Scientist: The target is a DUF3828 domain-containing protein from Hymenobacter: MKAKILRFLLLIGCLSTSPYYGVQAQNTSTDRQAIAMLKEFYVAYITASSEPPTTDALKKLAALPKKYCTAGLLRKINAQYQQGHLDADPFTQSQDVDLSWRNTLVVRRDVRGANFYSVTLGDDISRFKVVIQLTVLKQSNSFRISSIRSFKYKNF

The starting nanobody, numbered sequentially along its chain, is: QVQLQQSGGGLVQAGGSLRLSCAASGRTSSIKTTGWFRQAPGKEREFVGGIIGSGGRTTYADSVRGRFTISRDDAKATVYLQMNSLKPEDTAVYYCATSNFSNESGIALGLAIWGQGTQVTVSS

The predicted pose of the binder on its target:
Amino acid sequence: MKAKILRFLLLIGCLSTSPYYGVQAQNTSTDRQAIAMLKEFYVAYITASSEPPTTDALKKLAALPKKYCTAGLLRKINAQYQQGHLDADPFTQSQDVDLSWRNTLVVRRDVRGANFYSVTLGDDISRFKVVIQLTVLKQSNSFRISSIRSFKYKNF
Amino acid sequence: QVQLQQSGGGLVQAGGSLRLSCAASGRTSSIKTTGWFRQAPGKEREFVGGIIGSGGRTTYADSVRGRFTISRDDAKATVYLQMNSLKPEDTAVYYCATSNFSNESGIALGLAIWGQGTQVTVSS
Repeated sequence: MKAKILRFLLLIGCLSTSPYYGVQAQNTSTDRQAIAMLKEFYVAYITASSEPPTTDALKKLAALPKKYCTAGLLRKINAQYQQGHLDADPFTQSQDVDLSWRNTLVVRRDVRGANFYSVTLGDDISRFKVVIQLTVLKQSNSFRISSIRSFKYKNF
Repeated sequence: QVQLQQSGGGLVQAGGSLRLSCAASGRTSSIKTTGWFRQAPGKEREFVGGIIGSGGRTTYADSVRGRFTISRDDAKATVYLQMNSLKPEDTAVYYCATSNFSNESGIALGLAIWGQGTQVTVSS
């Protein structure tokens, strides 16, 4: 009786993972393009956020989200800030920027579903890492960040 | 939330001095950065200078470096722009803006609270 229950639970777990695996892996080319876009955005964004402020530097920084994000996401971010619900940069989940994040940047497809990706920022010396969960809107000739989840990753 | 009230400004002759104030009220403990901007008629708004973080690091545009000084009074939640050796090309509406970020990314992203603006006019 105990052995039958354990085998049944294991079978349920295996069945629940198999159908979703096939769907998530069905187009690696579009996943590679989305990951490349996210890497390009984050490298550029971290670099621009680290520059001394000038009129031109601020314009460059302002242009990056307009190029890489949906207009809907940008409107939501602004609304959350104006309402006092946003105390950190939504793209880095931080009030500061660290240029070394380019060296630790990891972008992966997220297993939670189609169009989900994760971006990891962090210092190899730090016990503290930030995992940012995103969705990407995929259209025939464009890839744009469409949502960002507020997420705090604790590793201890 | 935060509200900003600007004061100071006005008409001054070239070579003169003015002091602008940017007084914050409301949730002032969340403010990490205050920036100064200016816009002359027919021109784009440009960065003048800023003060960042608890250490009060200041930065300035090349056009005002050595003439303008930014300071902060934490007890009054007020940031000042001291403008010395004023030139006619300094004529503009001056704005302060605050952000909860320790860098200028919040202001660049439009995630900022802006003051109402004050006119500075420098006659030759």

Colleague: All structures and binding changes here are computed predictions, not measurements.

Scientist: What happens with the binder's Arg27 to Tyr in CDR1, plus Ser105 to Gly and Leu111 to Ser in CDR3?

Colleague: This mutant is predicted to bind far worse than the start. Leu111 originally rests against the target's Ile77, Asn78 and Tyr81, which serine is probably too small and polar to cover. The mutant cannot be placed reliably, so its own contacts are unknown.

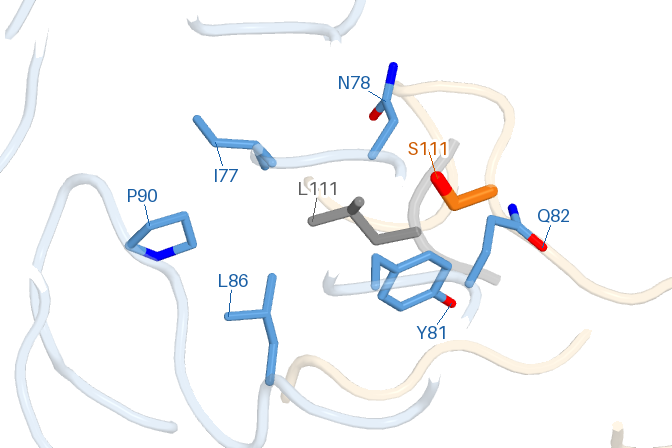
Leu111 to Ser, with the old side chain gray, the new one orange, and target residues including Ile77, Asn78 and Tyr81 blue. In every panel, a dashed line is a polar contact in that particular model; the text counts only contacts that most of the models share.

Scientist: How about Ser102 to Ile and Leu109 to Phe, both in CDR3?

Colleague: The calculation strongly disfavors them. In the start, Ser102 makes a backbone hydrogen bond with the target's Gln95, and Leu109 nestles against target Tyr45, Pro65 and Phe91. A rigid ring may fit poorly there, but no dependable pose emerges to show it.

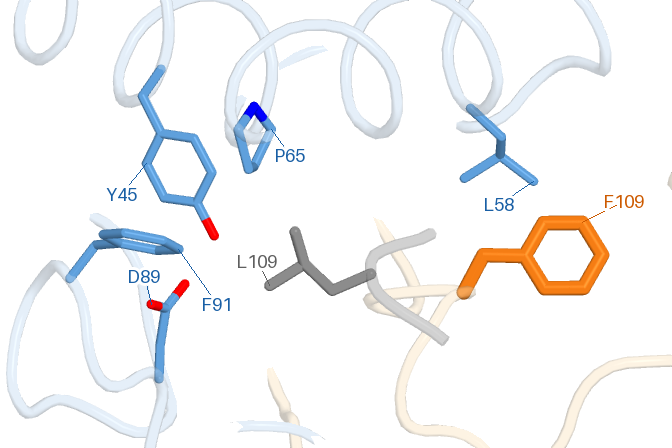
Leu109 to Phe, overlaid on the earlier pose, near target Tyr45, Pro65 and Phe91.

Scientist: And Phe101 to Ala, Asn103 to Leu and Ile113 to Gly in the same loop?

Colleague: That is expected to be a weaker binder, so the start remains the running best. Its placement is uncertain, but alanine removes a ring that lies along the target's Asp87, Ala88 and Asp89. Asn103 and Ile113 only graze the target, making Phe101 the likelier loss.

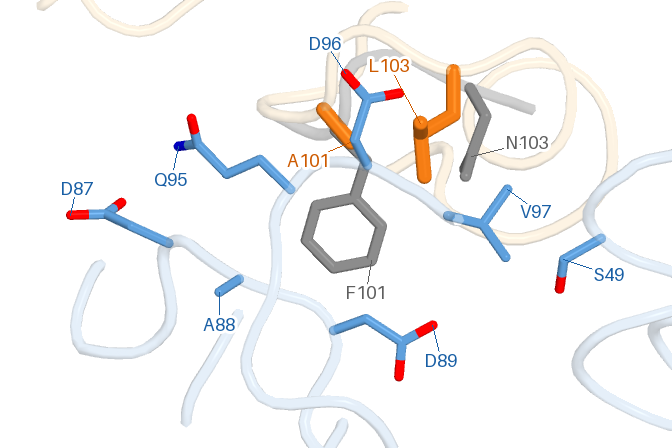
Phe101 to Ala and Asn103 to Leu, overlaid on the earlier pose, near target Asp87, Ala88, Asp89 and Val97.

Scientist: What of Asn100 to Pro, Ser102 to Arg and Glu104 to Trp, again in CDR3?

Colleague: They are predicted to stabilize the complex greatly, giving a new running best. Arg102 keeps the backbone bond to the target's Gln95, adds another hydrogen bond to it, and forms a salt bridge with target Asp96. Pro100 still touches target Tyr81, without Asn100's backbone bond, while Trp104 retains target Pro53 but not Leu58. The charge pairing is a plausible contributor, though the three replacements share the credit.

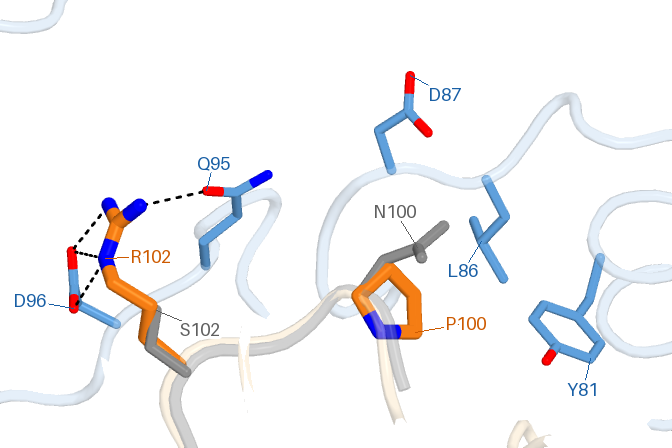
Asn100 to Pro and Ser102 to Arg beside target Tyr81, Gln95 and Asp96.

Scientist: From there, what do Arg27 to Leu, Arg102 to Lys and Leu109 to Asn do?

Colleague: The mutant is predicted to bind worse. Lys102 lacks the salt bridge to the target's Asp96, and Asn109 trades nonpolar contact with target Pro65 for a hydrogen bond to Tyr45. Either could matter, whereas position 27 has no persistent contact before or after.

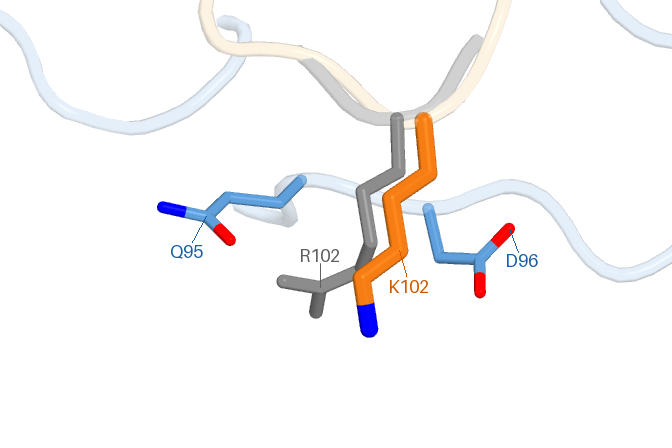
Arg102 to Lys beside target Gln95 and Asp96.

Scientist: Suppose Arg102 to Lys comes with Trp104 to Tyr and Ser105 to Ala?

Colleague: That combination is favored by the calculation and becomes the running best. The contacts don't readily explain why: Lys102 loses the salt bridge, Ala105 gives up serine's hydrogen bond to the target's Asp89, and Tyr104 meets target Pro53 as tryptophan does. The binder's Leu109 regains target Tyr45, so the loop may settle more comfortably.

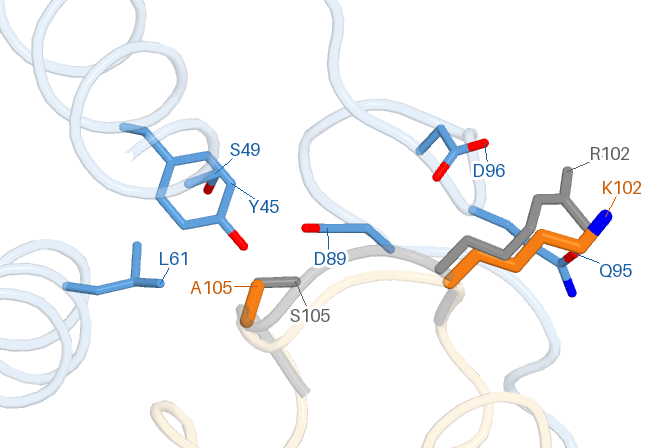
Arg102 to Lys and Ser105 to Ala with target Leu61, Asp89, Gln95 and Asp96.

Scientist: How do Arg27 to Leu, Lys102 to Asp and Asn103 to Tyr fare?

Colleague: They are predicted to destabilize the complex severely. Asp102 keeps the backbone bond but puts a negative charge near the target's Asp96. That repulsion may outweigh Tyr103's new packing on target Ser49, Gln95, Asp96 and Val97 and its hydrogen bond to Asp89.

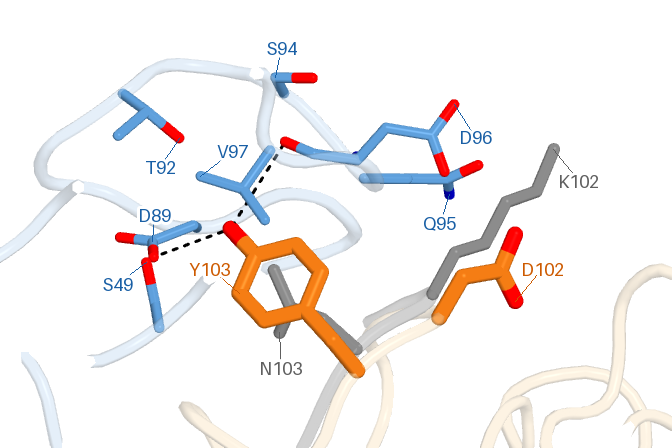
Asn103 to Tyr and Lys102 to Asp among target Ser49, Asp89, Gln95, Asp96 and Val97.

Scientist: What about Arg57 to Tyr in CDR2, with Leu111 to Ser and Ala112 to Val in CDR3?

Colleague: This is expected to be a much weaker binder. Ser111 still reaches the target's Tyr81 but loses Ile77, again suggesting that this helix needs a larger nonpolar partner. The backbone bond from position 112 moves from target Tyr81 to Gln82, and neither residue at 57 engages the target consistently.

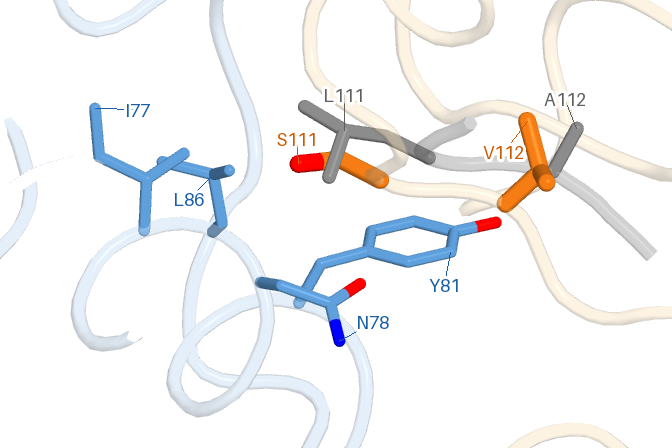
Leu111 to Ser and Ala112 to Val near target Ile77, Asn78 and Tyr81.

Scientist: And Ala105 to Val with Leu109 to Pro?

Colleague: The pair is heavily disfavored by the calculation. Val105 presses on the target's Ser49 and Leu61, which alanine only brushes. Pro109 leaves target Tyr45, Pro65 and Phe91 for Leu58 and Ala62, and the binder's Phe101 and Leu111 also lose contacts. Added bulk or proline's constrained backbone may be displacing the loop.

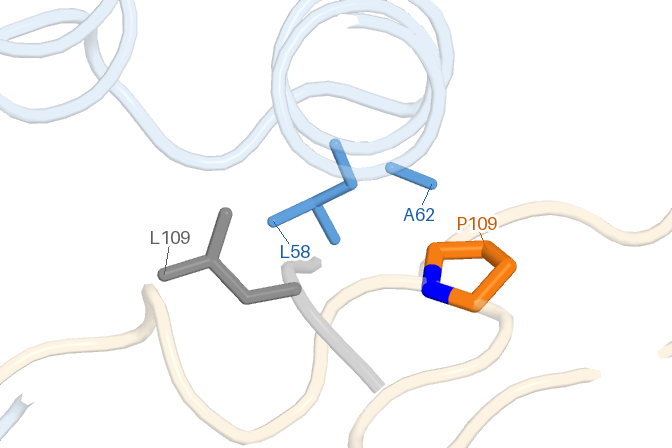
Leu109 to Pro, with the old binder overlaid on the new pose, near target Leu58 and Ala62.

Scientist: What comes of Phe101 to Leu, Ala105 to Leu and Gly110 to Leu?

Colleague: The mutant is predicted to bind much worse. Leu105 gains packing on the target's Ser49 and Leu61, and Leu110 reaches target Leu74. However, Leu101 misses target Pro90, and the binder's Ala112 loses its backbone bond to Tyr81. Filling the small positions apparently does not make up for those losses, and may itself strain the loop.

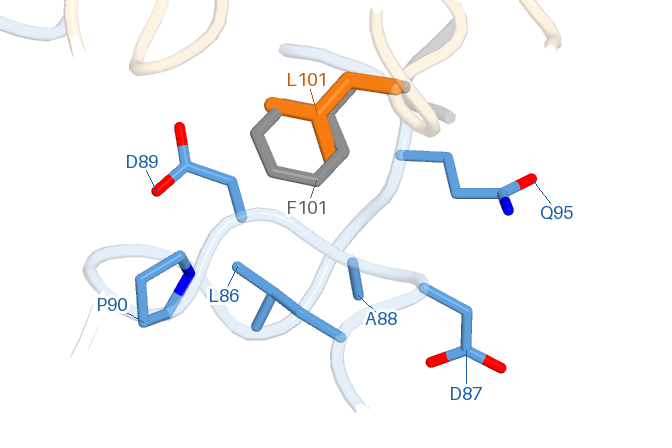
Phe101 to Leu beside target Ala88, Asp89 and Pro90.

Scientist: How about Lys102 to Arg with Asn103 to Thr?

Colleague: That is expected to be a stronger binder, and both replacements carry forward. Arg102 restores the salt bridge with the target's Asp96, perhaps because its broad guanidinium group pairs readily with a carboxylate. Thr103 sits against target Asp96 and Val97, where asparagine makes only glancing contact.

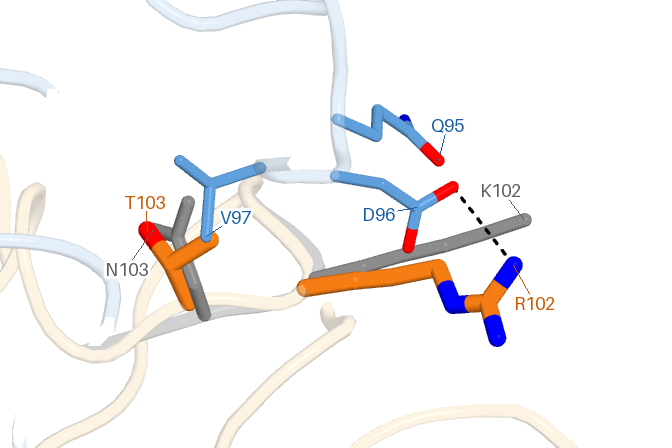
Lys102 to Arg and Asn103 to Thr with target Gln95, Asp96 and Val97.

Scientist: What follows from Thr59 to Leu in CDR2, Phe101 to Leu and Leu109 to Asn?

Colleague: They are predicted to destabilize the complex substantially. Position 59 touches the target's Pro53 either way, while Leu101 again loses target Pro90. Asn109 hydrogen-bonds to target Tyr45 and keeps Pro65 but loses Phe91, probably a poor exchange in a largely nonpolar patch.

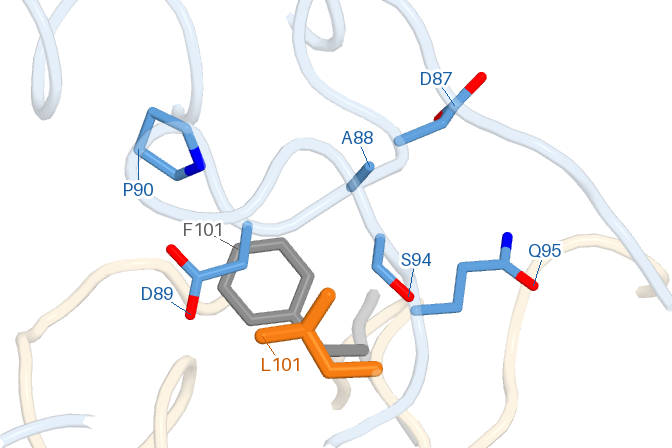
Phe101 to Leu near target Asp87, Ala88, Asp89 and Pro90.

Scientist: And Arg57 to Thr with Leu109 to Ile?

Colleague: This mutant is predicted to bind better and takes over as the running best. Ile109 preserves nonpolar contact with the target's Pro65 and Phe91, although it drops Tyr45, and position 57 still has no lasting contact. The source of the gain is not evident from these contacts.

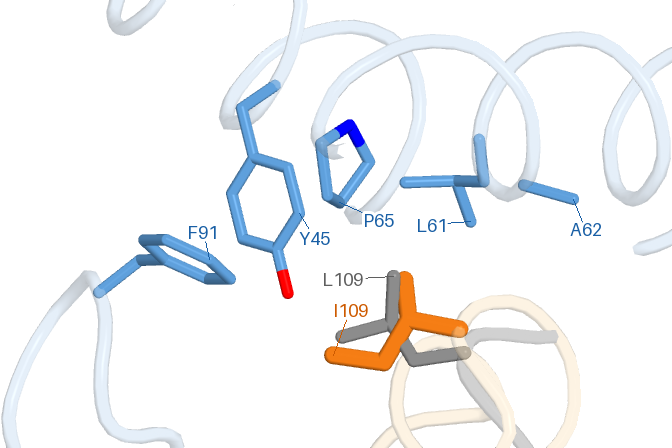
Leu109 to Ile among target Tyr45, Pro65 and Phe91.

Scientist: What do Ile109 to Trp and Leu111 to Phe give?

Colleague: The calculation disfavors them. Trp109 hydrogen-bonds to the target's Tyr45 and spreads across Ile77, Tyr81, Asp89, Pro90 and Phe91, but leaves Pro65. Phe111 loses target Ile77 and Pro90, keeping Tyr81 and adding Asn78. The two rings may be competing for space that the smaller side chains share easily.

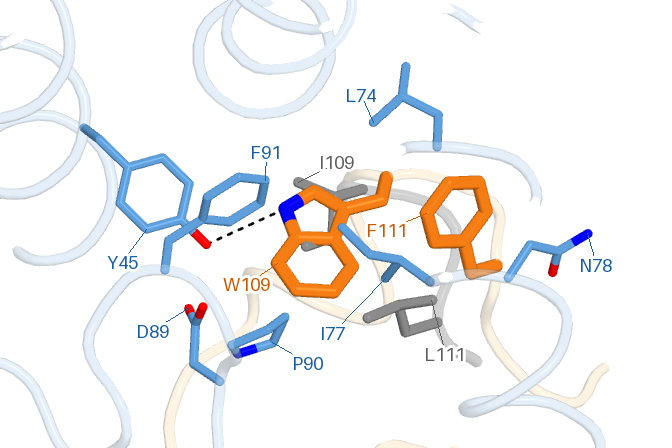
Ile109 to Trp and Leu111 to Phe with target Tyr45, Ile77, Asn78, Pro90 and Phe91.

Scientist: What about Arg27 to Gly, Pro100 to Leu and Tyr104 to Asn?

Colleague: The result is expected to be a far weaker binder. Leu100 keeps the target's Tyr81 but loses proline's backbone bond to Gln95, and Gly27 gives up only faint contacts. Asn104 retains target Pro53, adding Leu58 and a hydrogen bond to Glu51's backbone. Framework Glu44 loses its salt bridge to target Lys59, so the disturbance seems to extend beyond the loop.

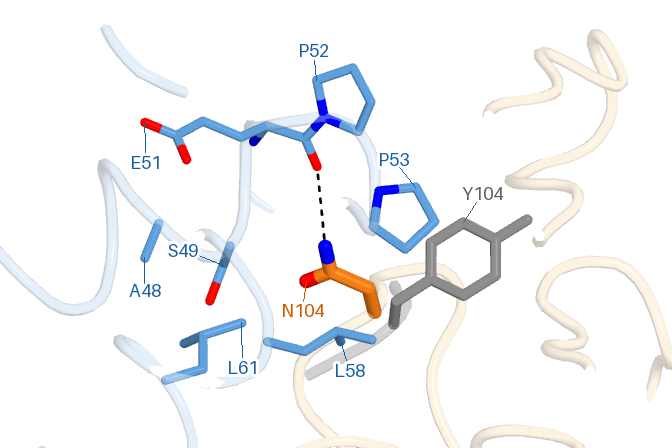
Tyr104 to Asn near target Glu51, Pro53 and Leu58.

Scientist: How do Phe101 to Val, Ile109 to Met and Leu111 to Tyr fare?

Colleague: This mutant is predicted to bind far worse. Val101 loses the target's Asp87, Asp89 and Pro90, touching Ala88 and Gln95. Tyr111 also loses Pro90 while picking up target Asn78, and Met109 keeps isoleucine's partners. Reduced coverage of the target loop around Pro90 is a likely cause.

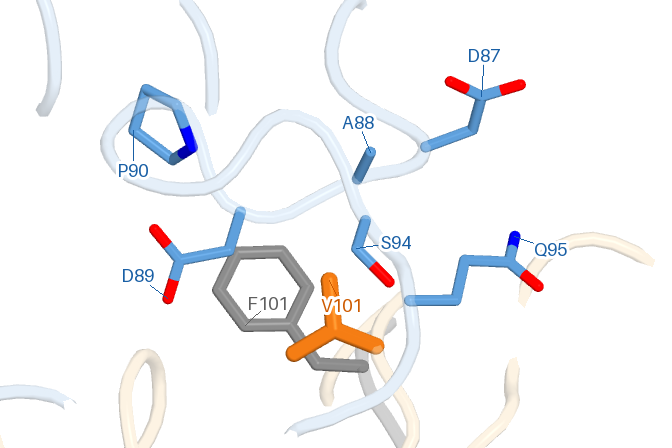
Phe101 to Val beside target Asp87, Ala88, Asp89, Pro90 and Gln95.

Scientist: Which design is best overall?

Colleague: The one carrying Thr57, Pro100, Arg102, Thr103, Tyr104, Ala105 and Ile109. It has a confidently modelled interface and is predicted to bind far better than the start: QVQLQQSGGGLVQAGGSLRLSCAASGRTSSIKTTGWFRQAPGKEREFVGGIIGSGGTTTYADSVRGRFTISRDDAKATVYLQMNSLKPEDTAVYYCATSPFRTYAGIAIGLAIWGQGTQVTVSS

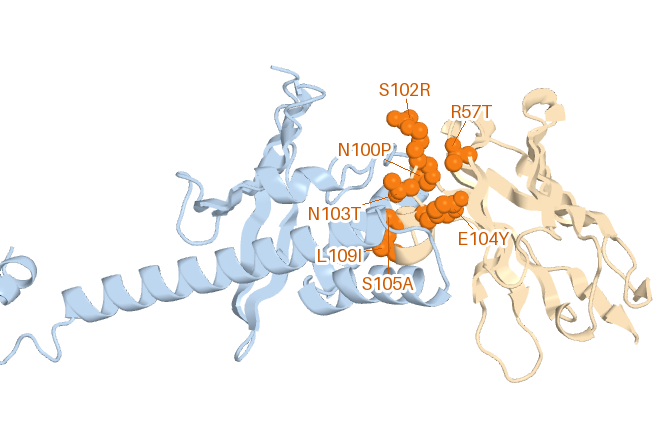
The whole final complex, with the target pale blue, the binder pale orange, and side chains that differ from the start as orange spheres.

Scientist: So what does this target want from a binder?

Colleague: The predictions favor a CDR3 with Phe101 along the target loop from Asp87 through Pro90, and branched aliphatic side chains at 109 and 111: isoleucine against target Pro65 and Phe91, and leucine against Ile77, Tyr81 and Pro90. They also favor Pro100 on target Tyr81, Arg102 pairing with Gln95 and Asp96, Thr103 against Val97, an aromatic residue at 104 on Pro53, and a small alanine at 105. The unchanged framework residues Phe37 and Phe47 cover target Leu58, while Glu44 pairs with Lys59.

The disfavored mutants suggest avoiding negative charge at 102, smaller side chains at 101, bulk at 105, polar or aromatic residues at 109 and 111, and proline at 109. Because every mutant combines replacements, each of these single-position preferences remains an inference.